User: The target is a bacterial ChrR-like cupin domain-containing protein: MPGQIFINTIEQPWVDLTQFPGTQFLPLAEPVPQGSIHRLKMSAGTTIPVHIHLCDEYVYILAGVVETGGITSSVGTFWFTPANTRQGPHKAITDVELLTIRLGAMGTFEFDSDL

The starting design is a nanobody: QVQLQESGGGLVQAGGSLRLSCAASERTDSIKIVGWFRQGPGKEREFAAAIYWYEDGTYYADSVKGRFTISRDNDKNTVYLQMNSLKPDDTAVYYCAAKEGAYGFRLDNPDEVDYWGQGTQVTVSS

This is the structural model for those sequences.
Amino acid sequence: MPGQIFINTIEQPWVDLTQFPGTQFLPLAEPVPQGSIHRLKMSAGTTIPVHIHLCDEYVYILAGVVETGGITSSVGTFWFTPANTRQGPHKAITDVELLTIRLGAMGTFEFDSDL
Amino acid sequence: QVQLQESGGGLVQAGGSLRLSCAASERTDSIKIVGWFRQGPGKEREFAAAIYWYEDGTYYADSVKGRFTISRDNDKNTVYLQMNSLKPDDTAVYYCAAKEGAYGFRLDNPDEVDYWGQGTQVTVSS
């Protein structure tokens, strides 16, 4: 699609992520093949398991308080995770919203059911 | 060009279940959303369910939420629609649909669908 693309995210419905109960995403763009720019919501108490992306990932906290890898962060925090770096778990302390930029495929997750 | 092939339609009693399949002729990285539309007698084609192929994100029309489940099998390039607790109002031709693209996109407007299947009839008798 040529030209500028404008998306008013307030008008777009959220999409449930069935692999991560308690999470929803709002897709914005695919900056590279299999990559994603999206907003992510996590209900309080939700956990995203430890994972490794084979690509760089950037996160900005838009709302709430999240604990990642034992470190508590709140609105206005930015973090960068280089490719092939083990990250998480991410636990929503409150309801959380993130802006996520992932520059490649999702990689591997260590789900609690594997314990 | 991707070809979509549906199967699994048929006649079923109210309260029954059916599973529809949609097989893609080949995998393509450009297809991001796959889903199902349906068209009942004398009605316009309406959205039923969709799945984001890579993120496994799902969404449903209100009329089917809780009764229909969309899923995918990456190895077979196939999307499934499990339809439970079927009602006569679910009688329709069900179309597999796929959308390319990468920007703020949903598969709920038939004008934005890039590929359609041929359709499979589901008939729910009372």

How does it sit on the target?

Reply: The structures and binding effects described here are all predictions, not measurements. Numbering is sequential along each chain, with no antibody scheme.

In CDR2, binder Tyr52 rests on target Val15, Phe25 and Pro27, and binder Glu55 forms a salt bridge with target Arg102. Binder Thr58 pairs backbone to backbone with target Asp16, as do CDR3's Ala102 and Gly104 with target Glu30 and Leu28, respectively. From CDR1, Lys32 forms a salt bridge with target Glu30.

User: What does changing the binder's tyrosine 54 to phenylalanine do?

Reply: It is predicted to be neutral, so the starting sequence remains the working design. This CDR2 tyrosine lies against target Gln34, while phenylalanine only grazes Gln34 and Met106. The hydroxyl seems to add little in this setting.

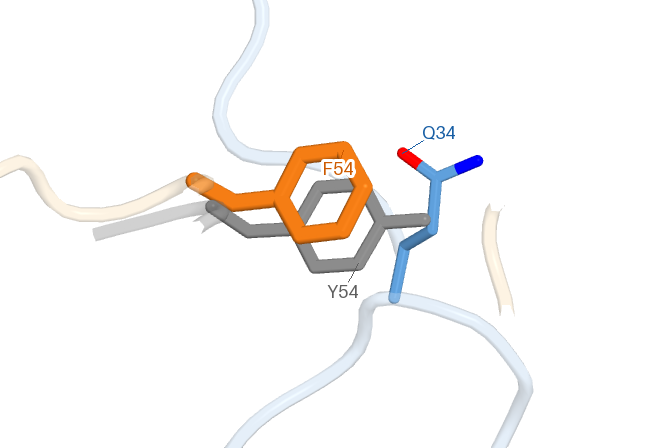
Tyrosine 54 to phenylalanine beside target Gln34, with the old side chain gray, the new one orange and the target's residues blue. Dashes in these pictures mark polar contacts in a single prediction; only those that persist from model to model count as bonds in the text.

User: And arginine 106 to isoleucine, in CDR3?

Reply: The calculation has no real preference, and arginine stays. Isoleucine gives up a hydrogen bond to the backbone of target Pro13 but lies against both Gln12 and Pro13, which may be an even trade.

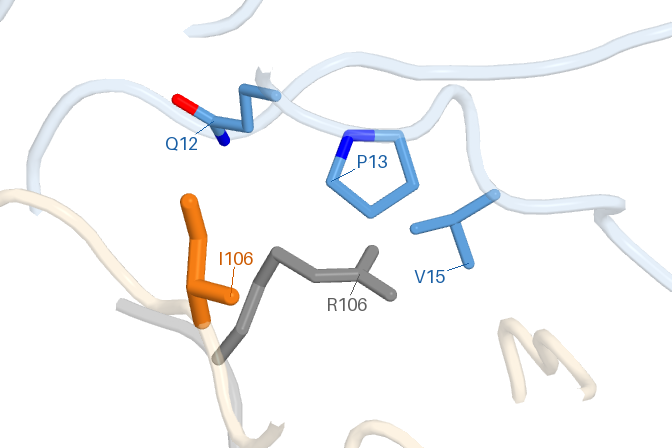
Arginine 106 to isoleucine, with target Gln12, Pro13 and Val15.

User: What about isoleucine 33 to valine?

Reply: This variant is favored by the calculation and becomes the working design. Neither side chain at this CDR1 position makes lasting contact with the target. Elsewhere, binder Tyr59 shifts from target Val15 to Pro13, and binder Asp56 loses a hydrogen bond to target Thr18 and contact with Gln19. These changes do not clearly explain the gain.

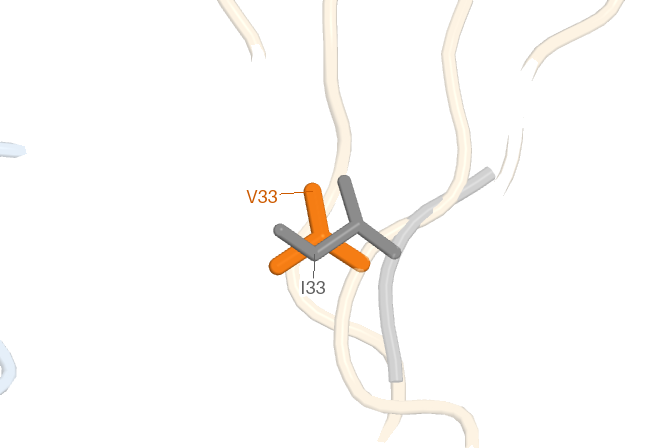
Isoleucine 33 to valine, with no target residue near enough to draw.

User: How does glycine 57 to leucine fare?

Reply: It is far less likely to bind, by the model, and is dropped. The CDR2 glycine only skims target Val15, Asp16 and Leu17. Leucine reaches target Phe25, but binder Thr58 loses its backbone bond to target Asp16, and binder Tyr52 leaves target Val15. The added bulk probably displaces the loop.

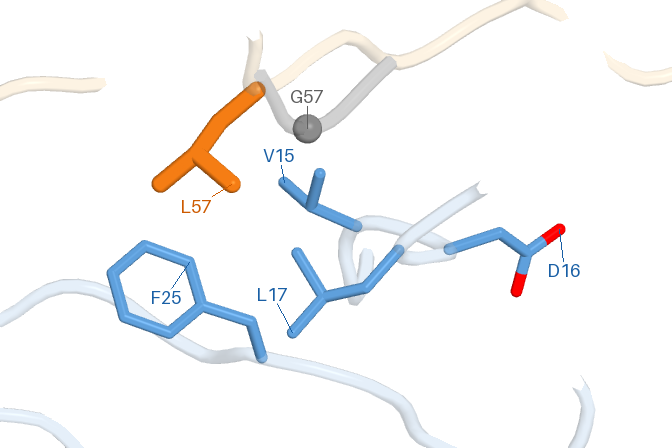
Glycine 57 to leucine among target Val15, Asp16, Leu17 and Phe25.

User: Tyrosine 52 to arginine?

Reply: The calculation strongly disfavors it, so tyrosine stays. The ring covers target Val15, Phe25 and Pro27, whereas arginine keeps only Phe25. A flexible, charged side chain is probably a poor cover for this nonpolar patch.

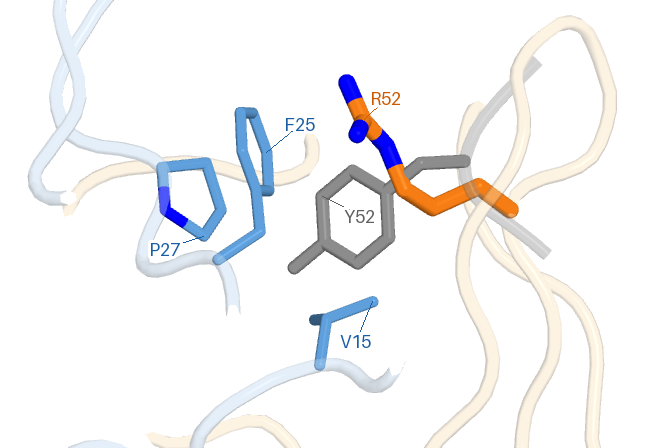
Tyrosine 52 to arginine, with target Val15, Phe25 and Pro27.

User: What happens with glycine 101 to threonine?

Reply: The predicted effect is neutral, and it is not carried forward. Glycine brushes target Glu30, while threonine has no steady partner. Nearby in CDR3, Ala102 loses its backbone bond to target Glu30, and binder Tyr103 trades target Ile5 for Pro27 and Leu28. Gains and losses may cancel.

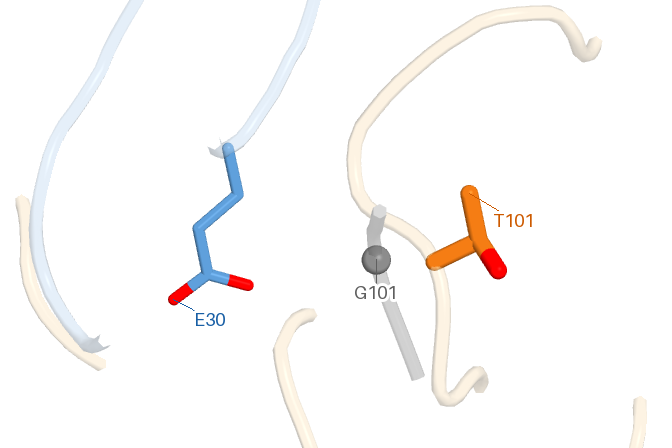
Glycine 101 to threonine near target Glu30.

User: And glutamate 55 to arginine?

Reply: This replacement is predicted to be deleterious and is set aside. Glutamate touches target Phe25 and Met106 and pairs with target Arg102. Arginine keeps Phe25 and hydrogen-bonds to target Ser36, but puts a positive charge beside that Arg102. Turning attraction into repulsion likely outweighs the new bond.

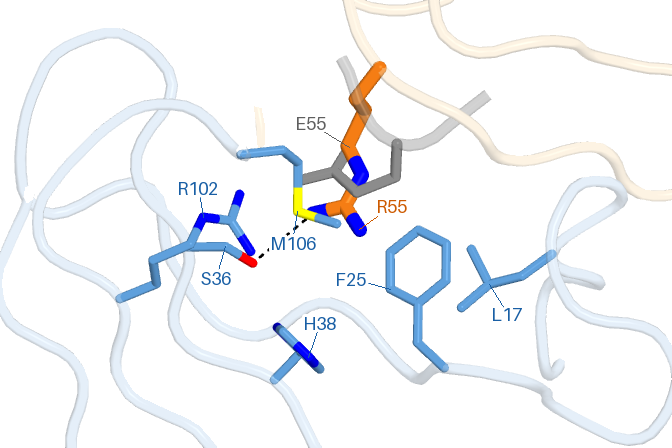
Glutamate 55 to arginine, with target Phe25, Ser36, Arg102 and Met106.

User: What of aspartate 29 to asparagine?

Reply: Binding is about equally likely, by the model, so aspartate remains. It barely reaches target Glu30 and Gln34 from CDR1, and asparagine holds no contact, suggesting that this peripheral charge matters little.

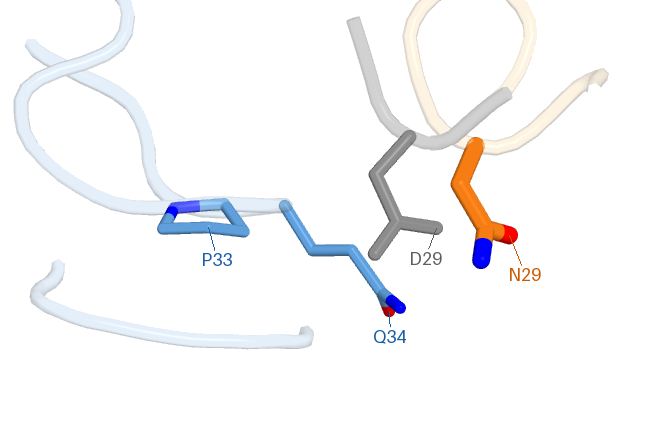
Aspartate 29 to asparagine near target Pro33 and Gln34.

User: Alanine 102 to arginine?

Reply: It is predicted to be beneficial and joins the working design alongside Val33. Both the old and new binder residues make the same backbone hydrogen bond with target Glu30, so the contacts do not explain the improvement. A positive charge near that glutamate might help, though no new salt bridge appears.

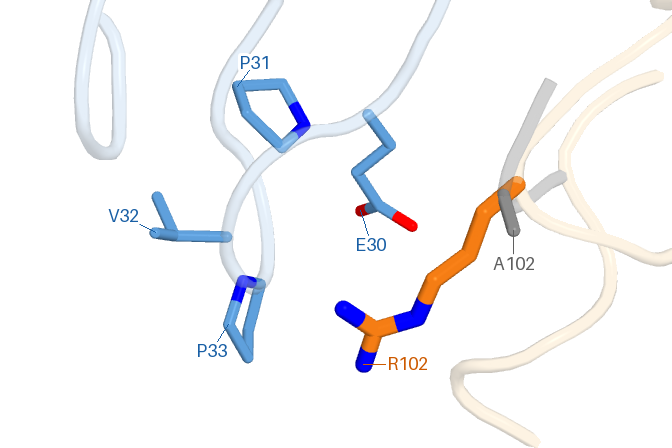
Alanine 102 to arginine beside target Glu30, Pro31, Val32 and Pro33.

User: How about glycine 104 to leucine?

Reply: The variant is disfavored by the calculation and is not kept. In the working design, glycine lightly touches target Ile7 and Leu28. Leucine contacts both, adds target Gln12 and Pro27, and makes a backbone bond with Leu28. However, binder Phe105 comes away from target Pro27 and Ala29, so the new contacts seem to cost a neighbor more valuable ones.

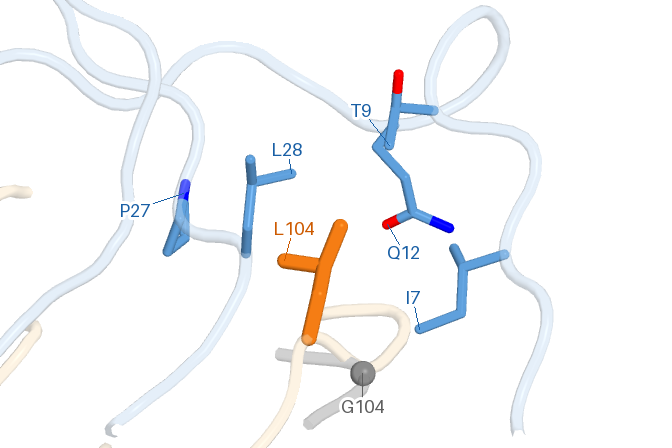
Glycine 104 to leucine among target Ile7, Gln12, Pro27 and Leu28.

User: And glycine 104 to arginine?

Reply: It too is less likely to bind, by the model, and glycine stays. Arginine settles only against target Ile7, while binder Arg106 and Asp108 lose contact with target Pro13. Two chemically different large residues both disturb their neighbors, which suggests that size is the problem.

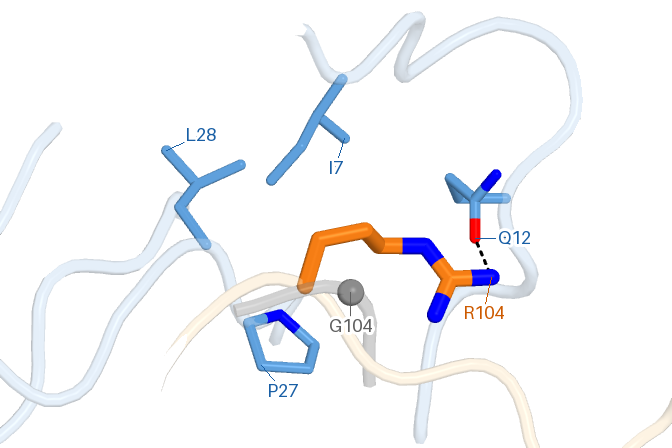
Glycine 104 to arginine among target Ile7, Gln12, Pro27 and Leu28.

User: What does lysine 32 to histidine do?

Reply: It is predicted to be neutral, leaving lysine in place. The salt bridge to target Glu30 becomes a hydrogen bond, and binder Phe105 gains contact with that glutamate. A hydrogen-bond donor apparently serves about as well as a full positive charge.

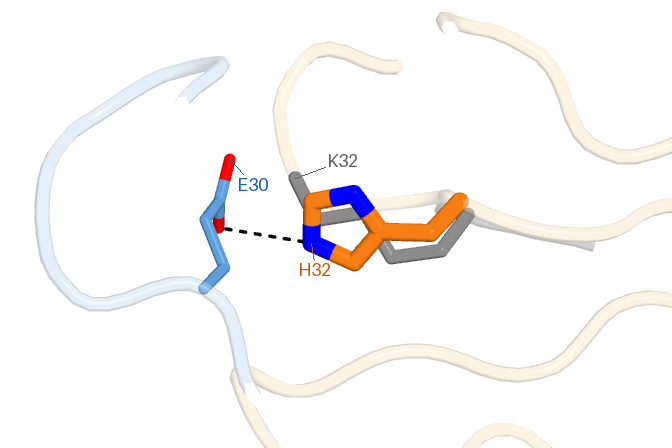
Lysine 32 to histidine beside target Glu30.

User: Phenylalanine 105 to leucine?

Reply: The prediction is strongly deleterious, so phenylalanine is retained. Its ring spreads from CDR3 across target Pro27, Leu28 and Ala29, while leucine scarcely reaches Pro27. Being hydrophobic seems insufficient without the ring's reach and flat face.

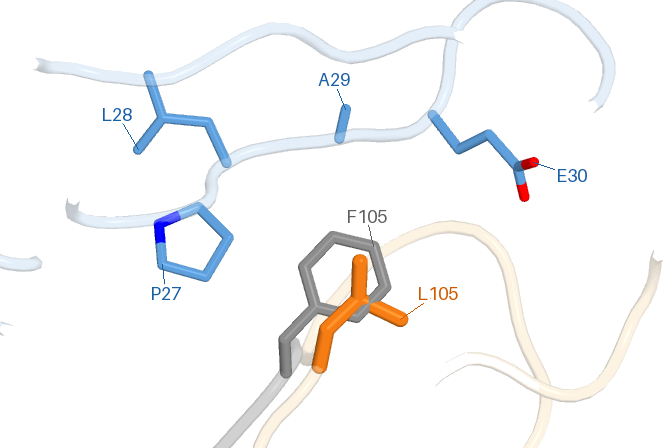
Phenylalanine 105 to leucine, with target Pro27, Leu28, Ala29 and Glu30.

User: What about tyrosine 52 to arginine now that the binder carries Arg102?

Reply: Again it is strongly disfavored by the calculation and discarded. Arginine holds target Phe25 but loses Val15 and Pro27, as before. New contacts from binder Asp56 to target Leu17 and Thr18 apparently cannot compensate.

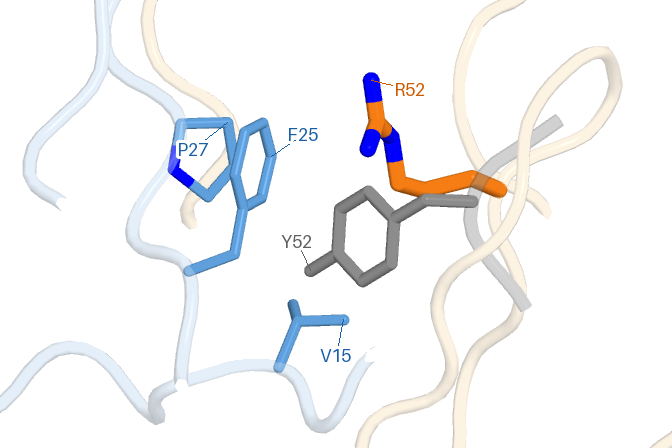
Tyrosine 52 to arginine beside target Val15, Phe25 and Pro27.

User: And glutamate 55 to leucine?

Reply: This variant is more likely to bind, by the model, and becomes the working design. Just before the replacement, glutamate touches target Phe25 without a steady salt bridge. Leucine instead nestles against target Leu17, Phe20 and Met106, and binder Tyr54 moves from target Gln34 to Leu17, Phe25 and His38. A nonpolar side chain probably suits this largely hydrophobic surface better than either charge does.

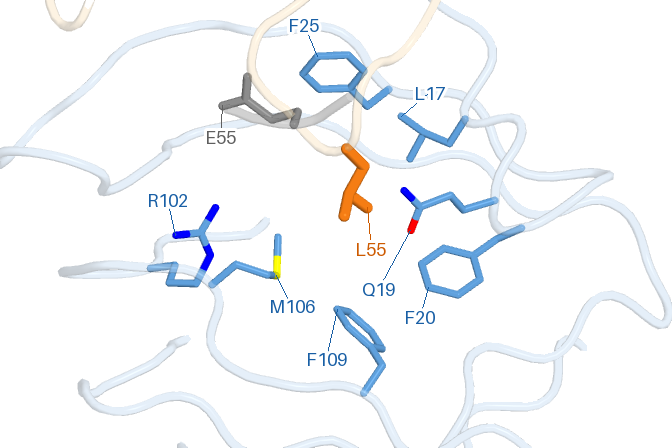
Glutamate 55 to leucine, with target Leu17, Phe20, Phe25, Arg102 and Met106.

User: How does phenylalanine 105 to tyrosine fare?

Reply: The calculation disfavors it heavily, and it is dropped. Tyrosine keeps target Pro27 and Ala29 but loses Leu28, and binder Tyr54 loses target Leu17, Phe25 and His38. The added hydroxyl may fit poorly and shift the binder enough to affect CDR2.

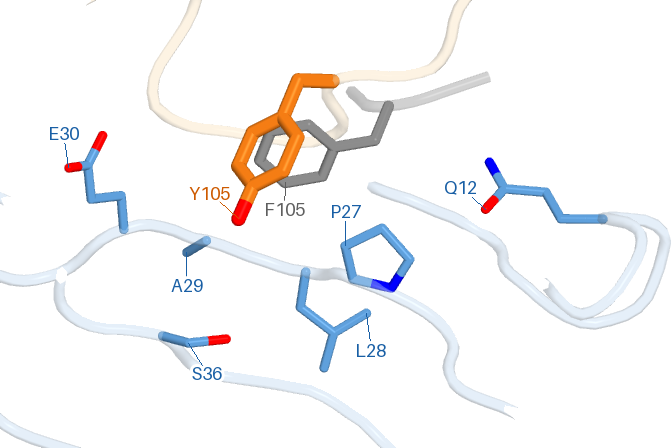
Phenylalanine 105 to tyrosine, with target Pro27, Leu28, Ala29 and Ser36.

User: Valine 34 to threonine?

Reply: The predicted effect is neutral, so valine stays. Neither residue steadily engages the target from this CDR1 position, although binder Trp53 gains contact with target Phe25. Their similar shapes may explain the tolerance.

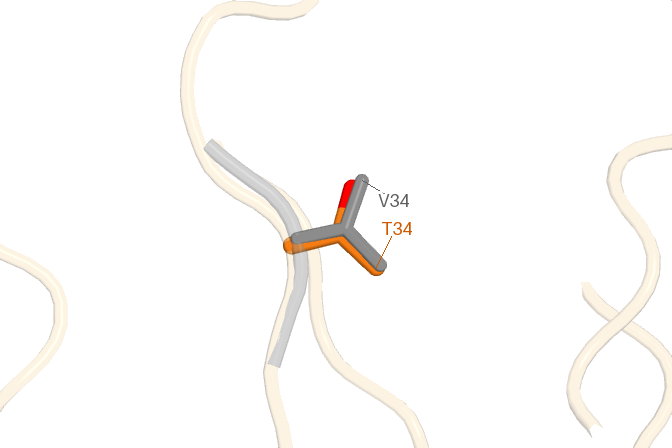
Valine 34 to threonine, with no target residue near enough to draw.

User: What about lysine 32 to glutamate?

Reply: It is far less likely to bind, by the model, and lysine is kept. The salt bridge with target Glu30 gives way to two neighboring negative charges. Since histidine is tolerated here, repulsion is a likelier cause than the loss of lysine itself.

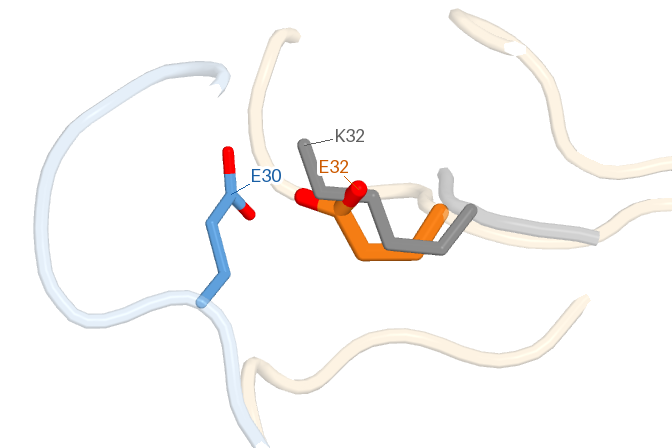
Lysine 32 to glutamate beside target Glu30.

User: Which design is best overall?

Reply: The best combines isoleucine 33 to valine, alanine 102 to arginine and glutamate 55 to leucine. The calculation strongly favors it over the start, and its interface is predicted with confidence.

Its sequence is: QVQLQESGGGLVQAGGSLRLSCAASERTDSIKVVGWFRQGPGKEREFAAAIYWYLDGTYYADSVKGRFTISRDNDKNTVYLQMNSLKPDDTAVYYCAAKEGRYGFRLDNPDEVDYWGQGTQVTVSS

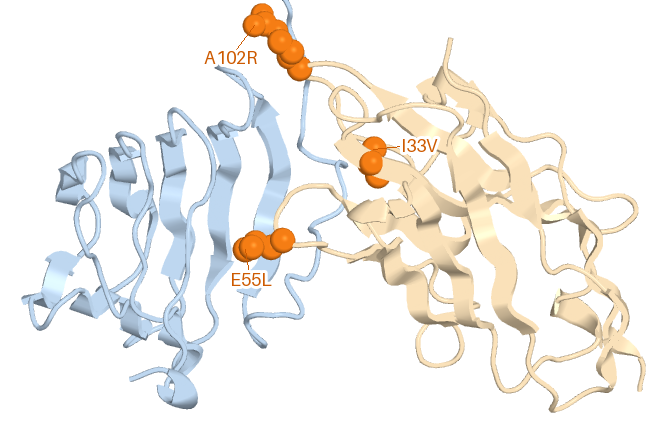
The whole final complex, with the target pale blue, the binder pale orange and side chains that differ from the start as orange spheres.

User: What does this target want from a binder?

Reply: The predictions favor well-fitted aromatic rings on its nonpolar surface: binder Tyr52 over target Val15, Phe25 and Pro27, and binder Phe105 over target Pro27, Leu28 and Ala29. They prefer a hydrophobic leucine at binder position 55, facing target Leu17, Phe20 and Met106, and a positive charge or hydrogen-bond donor at binder position 32, facing target Glu30. Binder Val33 and Arg102 are also favored, for less clear reasons, and the best design keeps backbone bonds to target Asp16 and Glu30.

On the binder, the predictions argue against bulky replacements for Gly57 or Gly104, arginine at 52, leucine or tyrosine at 105, and charges at 32 or 55 that match the target's nearby charge.